Minibinder variants against a TNase-like domain-containing protein

The target was a TNase-like domain-containing protein.

Target sequence: MKKASLAGAFFMSAIWLSSAQAFCPAPAGLASAQVQRVVDGDTLRLADGRSVRMIGLNAPELGKKGRTDEPFAVAARQRLQALVKASDGRVGLLPGREAKDRYGRTLAHVYGADGANLEAQLLAEGLGYQVAVAPNVDLFDCQQAAERSARQARLGVWRQSSVLKEDQIARSGFAVLSGRVSKVQRNRGGIWIELQHSVVLHIAPNLLGQFDTALLERLPGQRIEARGWVLDRSRKGGLQSGQARWMLPLTHPGMFQLVQ

Starting binder sequence: SKERERKLKRLEDQADATRAAMVRTKFALQGTMYRIRKVQASGEDPAKLARLQAKYAALQKILAKLQKKLKKIEKKIAALQ

This is the structural model for those sequences.
Amino acid sequence: MKKASLAGAFFMSAIWLSSAQAFCPAPAGLASAQVQRVVDGDTLRLADGRSVRMIGLNAPELGKKGRTDEPFAVAARQRLQALVKASDGRVGLLPGREAKDRYGRTLAHVYGADGANLEAQLLAEGLGYQVAVAPNVDLFDCQQAAERSARQARLGVWRQSSVLKEDQIARSGFAVLSGRVSKVQRNRGGIWIELQHSVVLHIAPNLLGQFDTALLERLPGQRIEARGWVLDRSRKGGLQSGQARWMLPLTHPGMFQLVQ
Amino acid sequence: SKERERKLKRLEDQADATRAAMVRTKFALQGTMYRIRKVQASGEDPAKLARLQAKYAALQKILAKLQKKLKKIEKKIAALQ
């Protein structure tokens, strides 16, 4: 009798799913772990001693060595603390295809007790940037949708412009930048996408199979937006004449897009 | 004017808070549906299922209220520009 009225809730859940508001639903059978503390907006320390780097999210950096926190760095950590607390300190882990980084941290997607992907939730709230580093890109599409939702709503890091013009790059580290492509070159070092001023984007040879090379060849003259960890090429032996000072390795096709 | 600028900033802060609340409500709906599906699969606790369905309906009302609130704030912002 009362169970017949529950059919209405079933149909309402179908409407929710069709409107694409379910960012990165949890798979069955996730290994559970107790969180000891939240280090920052994208890093957890587990009670068993592991450090977990959450896949697909780059939170704004907390300050180090007298430097101030980046905007929303404290908010991202505080929010992740609240989400972990709402799950009674326990999270589900989905290991990446590459399960450890070069520092020995566990690379995993992290889920709350209610099945929410915590990276997607922080992205949807504007408390970090979506990043894609092959081969750990299984949730790229749904995490990208979460970030795009936050950007369209101007939440958190998207409230003001986070995108630097490429000629405004003045230090190494994570950036979202824009510029016009001047030329694209292919050699033994991979594909090099030169912007007009001081930045070159680089696709390493082992990643070329993930990119649409016909698209890349059409980039000259077009404006793009890219994100990633910018490297300063002038530090070791200086720059050769004509080389861009700043290099941005592209670790997946989702780290750049055409813009209008 | 300084008064117009202060009012605009206050409305923009309210809009941002409302948008953040809407995102959090959408995740709460997703999480409540996840729990509903788990209870439905077990079939053992109709009282818990009813409570979760009532919570889902209440969250839908909250989301609709937040959507209306955001529309009103956006109209006020547009009127000041």

All structures and binding outcomes described here were computed rather than measured.

1. The Y34H variant was predicted to be detrimental, so the starting design remained the current lead. Y34, on the binder's first helix, lay against the target's loop residues D114 and G115, and histidine kept both contacts. The contacts alone therefore did not explain the loss, although the smaller, more polar ring may have covered the loop less well.

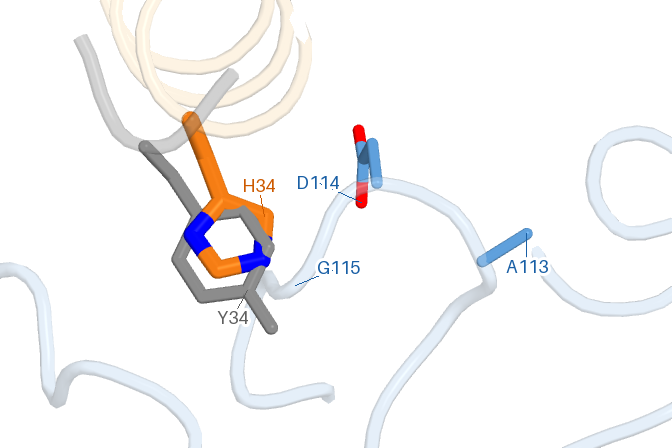
Y34H beside target residues A113, D114 and G115, with the old side chain in gray, the new one in orange and the target's residues in blue. In every panel, a dashed line is a polar contact in that particular model; the text goes by what most predictions agree on, which may be fewer bonds.

2. Applied to the current lead, R19D was predicted to be severely detrimental to binding. R19, on the binder's first helix, had rested against target A153 and L155, whereas the aspartate variant could not be placed reliably on the target. Aspartate probably lacked the reach and the long aliphatic stem that suited these nonpolar residues, and the reversed charge may also have mattered.

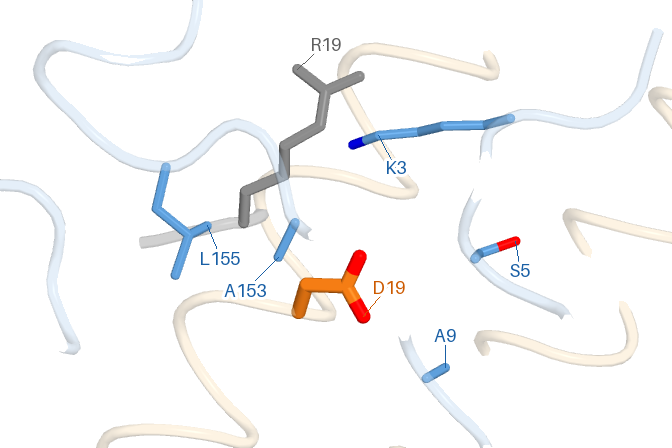
R19D, shown with target residues including A153 and L155.

3. With Y56E, the expected result was a loss of binding, and the mutation was dropped. Y56, on the binder's second helix, had only grazed target S13 and W16. Glutamate made no lasting contact, and elsewhere binder D16 stopped packing against target R159. A negative charge may have been a poor substitute for a largely nonpolar ring, but such faint contacts left the cause uncertain.

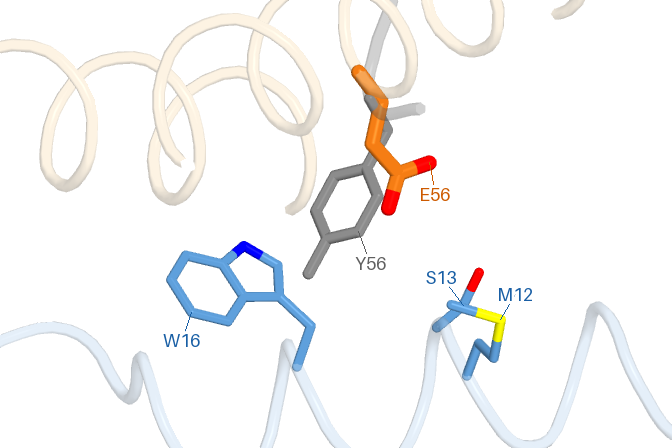
Y56E, shown with target M12, S13 and W16.

4. Following F27S, the binder was predicted to hold the target far less tightly, so F27 stayed. Its ring had projected from the first helix onto F23, Q121 and A124, all in target helices. With serine, no dependable binding arrangement emerged. A small hydroxyl side chain presumably could not replace the broad nonpolar surface that the ring buried there.

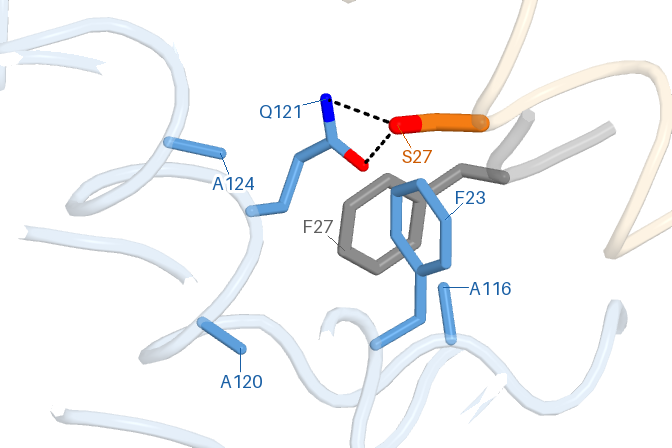
F27S, shown with target F23, A116, A120, Q121 and A124.

5. The computed verdict on M33Q was that it was inconsequential, and the current lead stood. On the binder's first helix, M33 had brushed target S13, while glutamine brushed target L17 instead, suggesting a peripheral position. Binder D16 again lost its packing against target R159, so that loss alone was unlikely to explain the Y56E result.

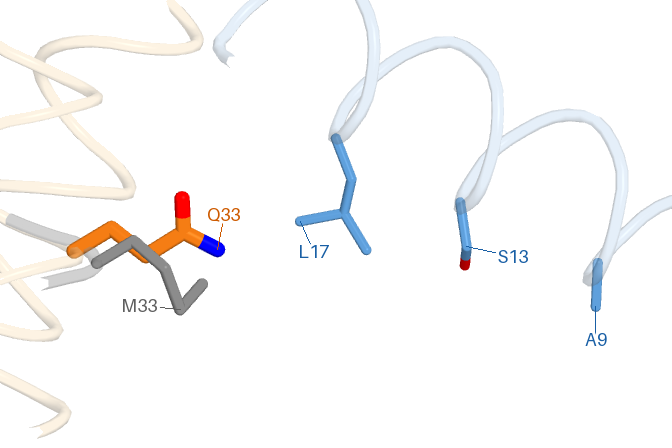
M33Q, shown with target A9, S13 and L17.

6. In this binder, R35L was predicted to benefit binding, and the variant became the current lead. R35, on the first helix, had scarcely reached target D114 and formed no salt bridge despite their opposite charges. Leucine settled against that same loop residue. Close packing seemed to be worth more than an unpaired charge, even beside an acidic partner.

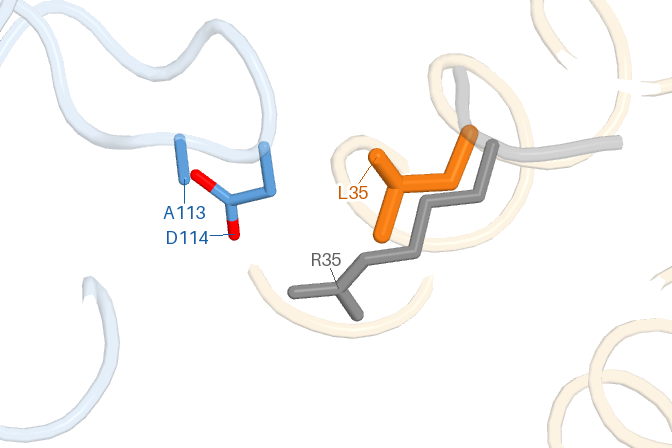
R35L, shown with target A113 and D114.

7. When the current lead took on L35S, the modelled result was a loss of binding, so leucine was carried forward. Serine gave up the packing against target D114 and found no stable contact in its place. Together with the arginine comparison, this suggested that the position rewarded a nonpolar side chain large enough to meet the loop.

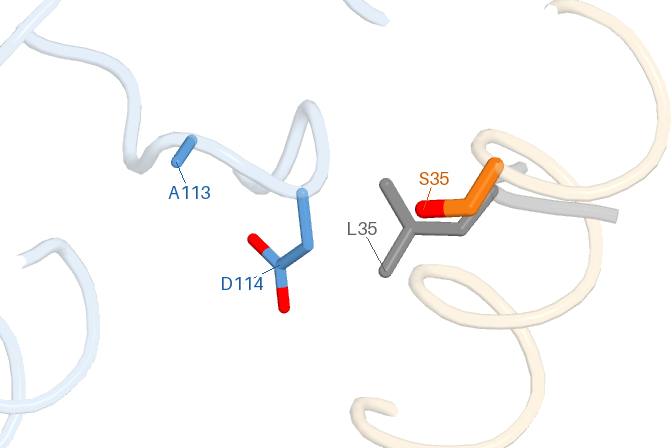
L35S, shown with target A113 and D114.

8. After D16R, the binder was expected to bind more tightly, and the mutation joined R35L in the current lead. D16, on the first helix, had formed a salt bridge with target R159. Arginine sacrificed it and lay along the target's loop residues R154 and R159, while binder R19 gained a hydrogen bond to the backbone of target A153. Arginines can associate through their flat guanidinium groups and long stems, and the added contacts apparently outweighed the repulsion between like charges.

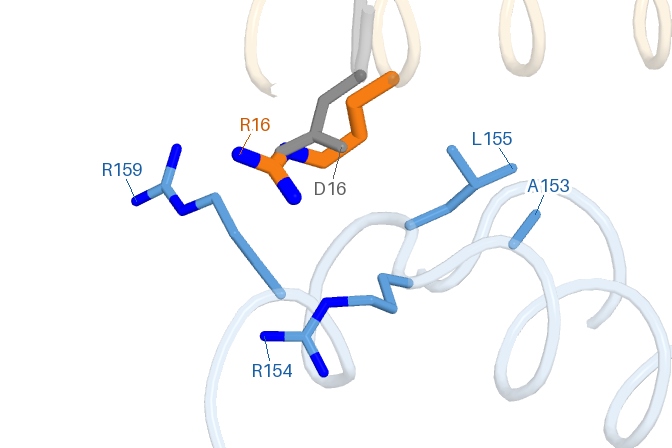
D16R, shown with target A153, R154, L155 and R159.

9. The F27Y variant was computed to make little difference and was not kept. In the current lead, binder F27 contacted target F23, A120, Q121 and A124. Tyrosine preserved the packing against F23, Q121 and A124 and hydrogen-bonded to the backbone of target A22 and A120. Those bonds may only have repaid the cost of removing water from the hydroxyl group.

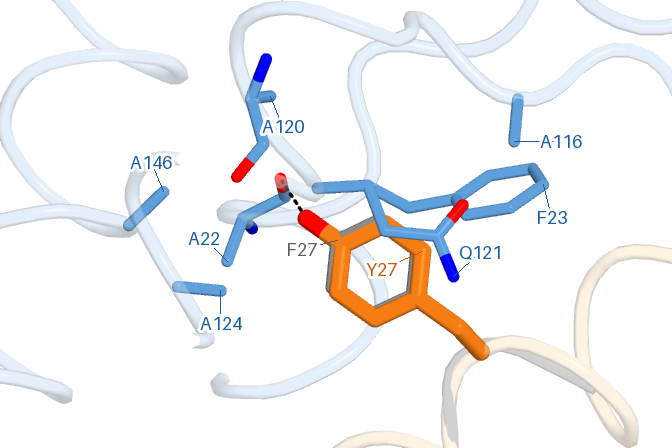
F27Y, shown with target residues including A22, F23, A120, Q121 and A124.

10. Introduced at the same position, F27N was predicted to harm binding, and phenylalanine was retained. Asparagine kept contact with target Q121 but lost F23, A120 and A124. Serine, tyrosine and asparagine together pointed to a need for a large aromatic ring, which could carry a polar group but could not be replaced by a small polar side chain.

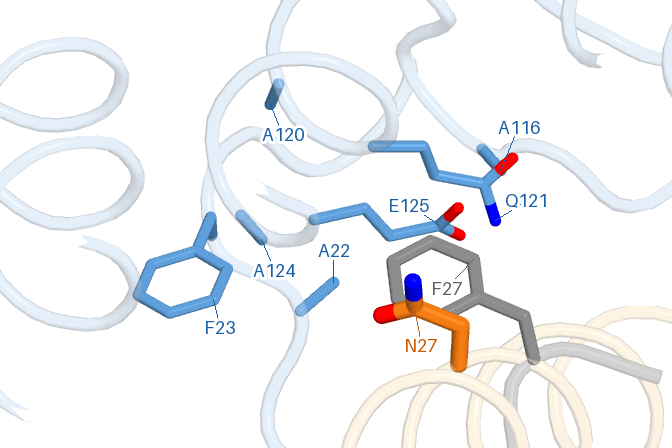
F27N, shown with target residues including F23, A120, Q121 and A124.

11. With R24E, the predicted result was a large loss of binding, leaving the current lead unchanged. R24, on the binder's first helix, had lain against the target's helical residues R79 and E125. The glutamate variant had no trustworthy bound position, so its contacts could not be read. Although a negative charge might have suited target R79, repulsion from E125 and a shorter reach plausibly counted for more.

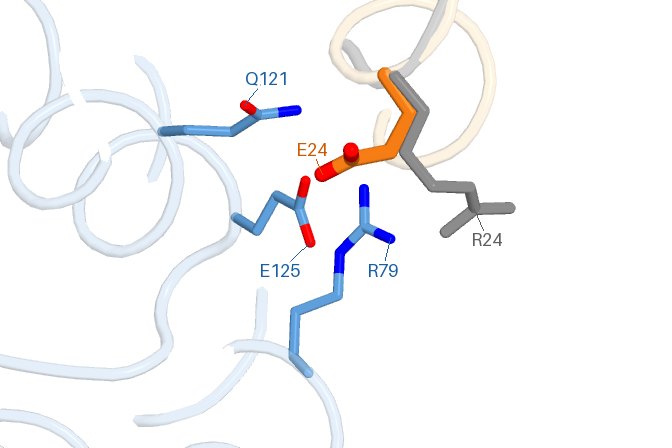
R24E laid onto the earlier design's pose, with target R79, Q121 and E125.

12. Following A20L, the binder was predicted to grip the target more tightly, and this mutation was added to the current lead. A20, on the first helix, had made only glancing contact with target L155. Leucine pressed against both L155 and E125 of the target. It probably filled space that alanine had left open, meeting another leucine and the nonpolar stem of the glutamate.

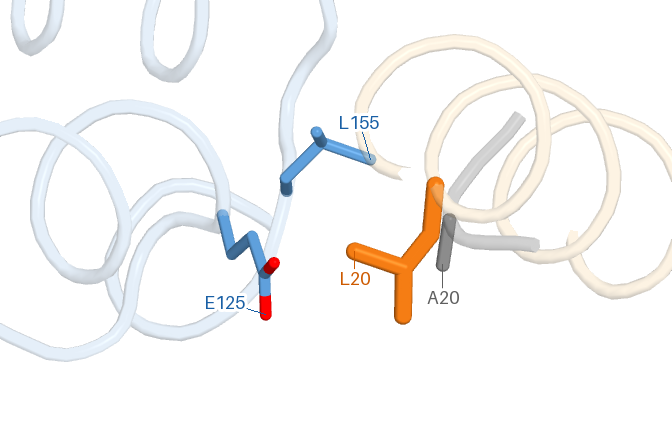
A20L, shown with target E125 and L155.

13. The Y56I variant was modelled as inconsequential and was set aside. In the current lead, binder Y56 had no persistent contact with the target, and isoleucine had none either. Tolerance of isoleucine but not glutamate suggested that nonpolar character mattered more than the ring, although the two mutations were made in different backgrounds.

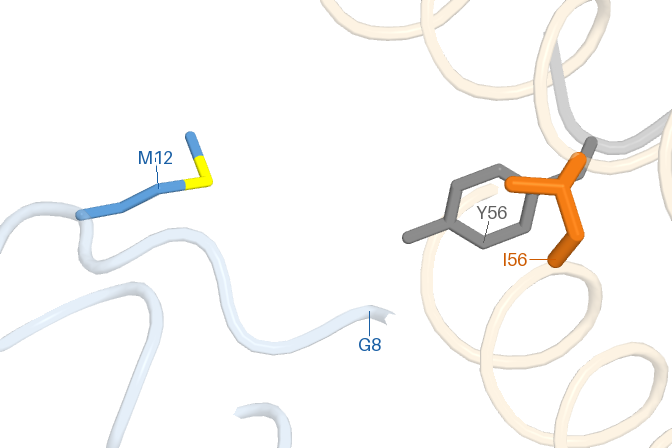
Y56I, shown with target G8 and M12.

14. Applied to the current lead, Y34W was predicted to be neutral for binding, so tyrosine stayed. Binder Y34 by then lay against target A26, D114 and G115. Tryptophan kept these loop contacts and added a hydrogen bond to the backbone of A26, with no evident benefit. Taken with Y34H, this implied that either large aromatic side chain covered the patch adequately, whereas histidine fell short.

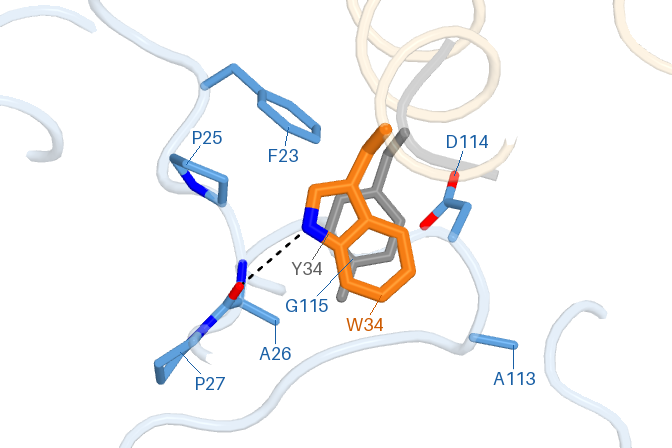
Y34W, shown with target residues including A26, D114 and G115.

15. When the binder took on R37M, the expected result was essentially no change in binding, and the mutation was not carried forward. Neither arginine nor methionine at this first-helix position engaged the target consistently. A salt bridge appeared elsewhere, between binder D13 and target R159, but brought no clear advantage.

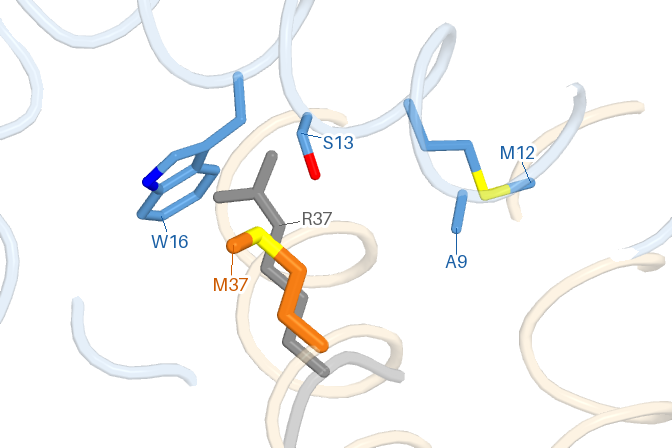
R37M, shown with target A9, M12, S13 and W16.

The best design overall was variant 12, which combined D16R, A20L and R35L. It was predicted to bind far better than the starting design, and its interface was modelled with confidence.

Final binder sequence: SKERERKLKRLEDQARATRLAMVRTKFALQGTMYLIRKVQASGEDPAKLARLQAKYAALQKILAKLQKKLKKIEKKIAALQ

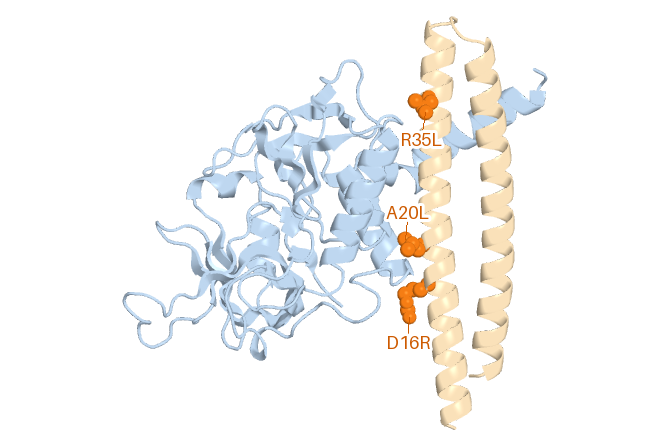
The whole final complex, with the target in pale blue, the binder in pale orange and the side chains that differ from the start as orange spheres.

For this target, the predictions favored an interface carried by the binder's first helix. They called for a large aromatic side chain at binder position 27, either phenylalanine or tyrosine, against target F23, Q121 and A124, and for tyrosine or tryptophan at position 34, against target A26, D114 and G115. Leucine was preferred at position 20, against target E125 and L155, and at position 35, against target D114. Binder V23 also contacted target A124, and binder Q30 met target W16, A20 and F23, but neither was varied.

Arginine was favored at binder positions 16, 19 and 24. R16 lay along target R154, L155 and R159, R19 hydrogen-bonded to the backbone of target A153, and R24 formed a salt bridge with target E125. The predictions argued against acidic residues at these positions and at 56, small polar residues at 27 and 35, and histidine at 34. Predicted gains came with fuller side-chain packing, while extra hydrogen bonds from the aromatic positions and the mutations tried at 33 and 37 made little difference.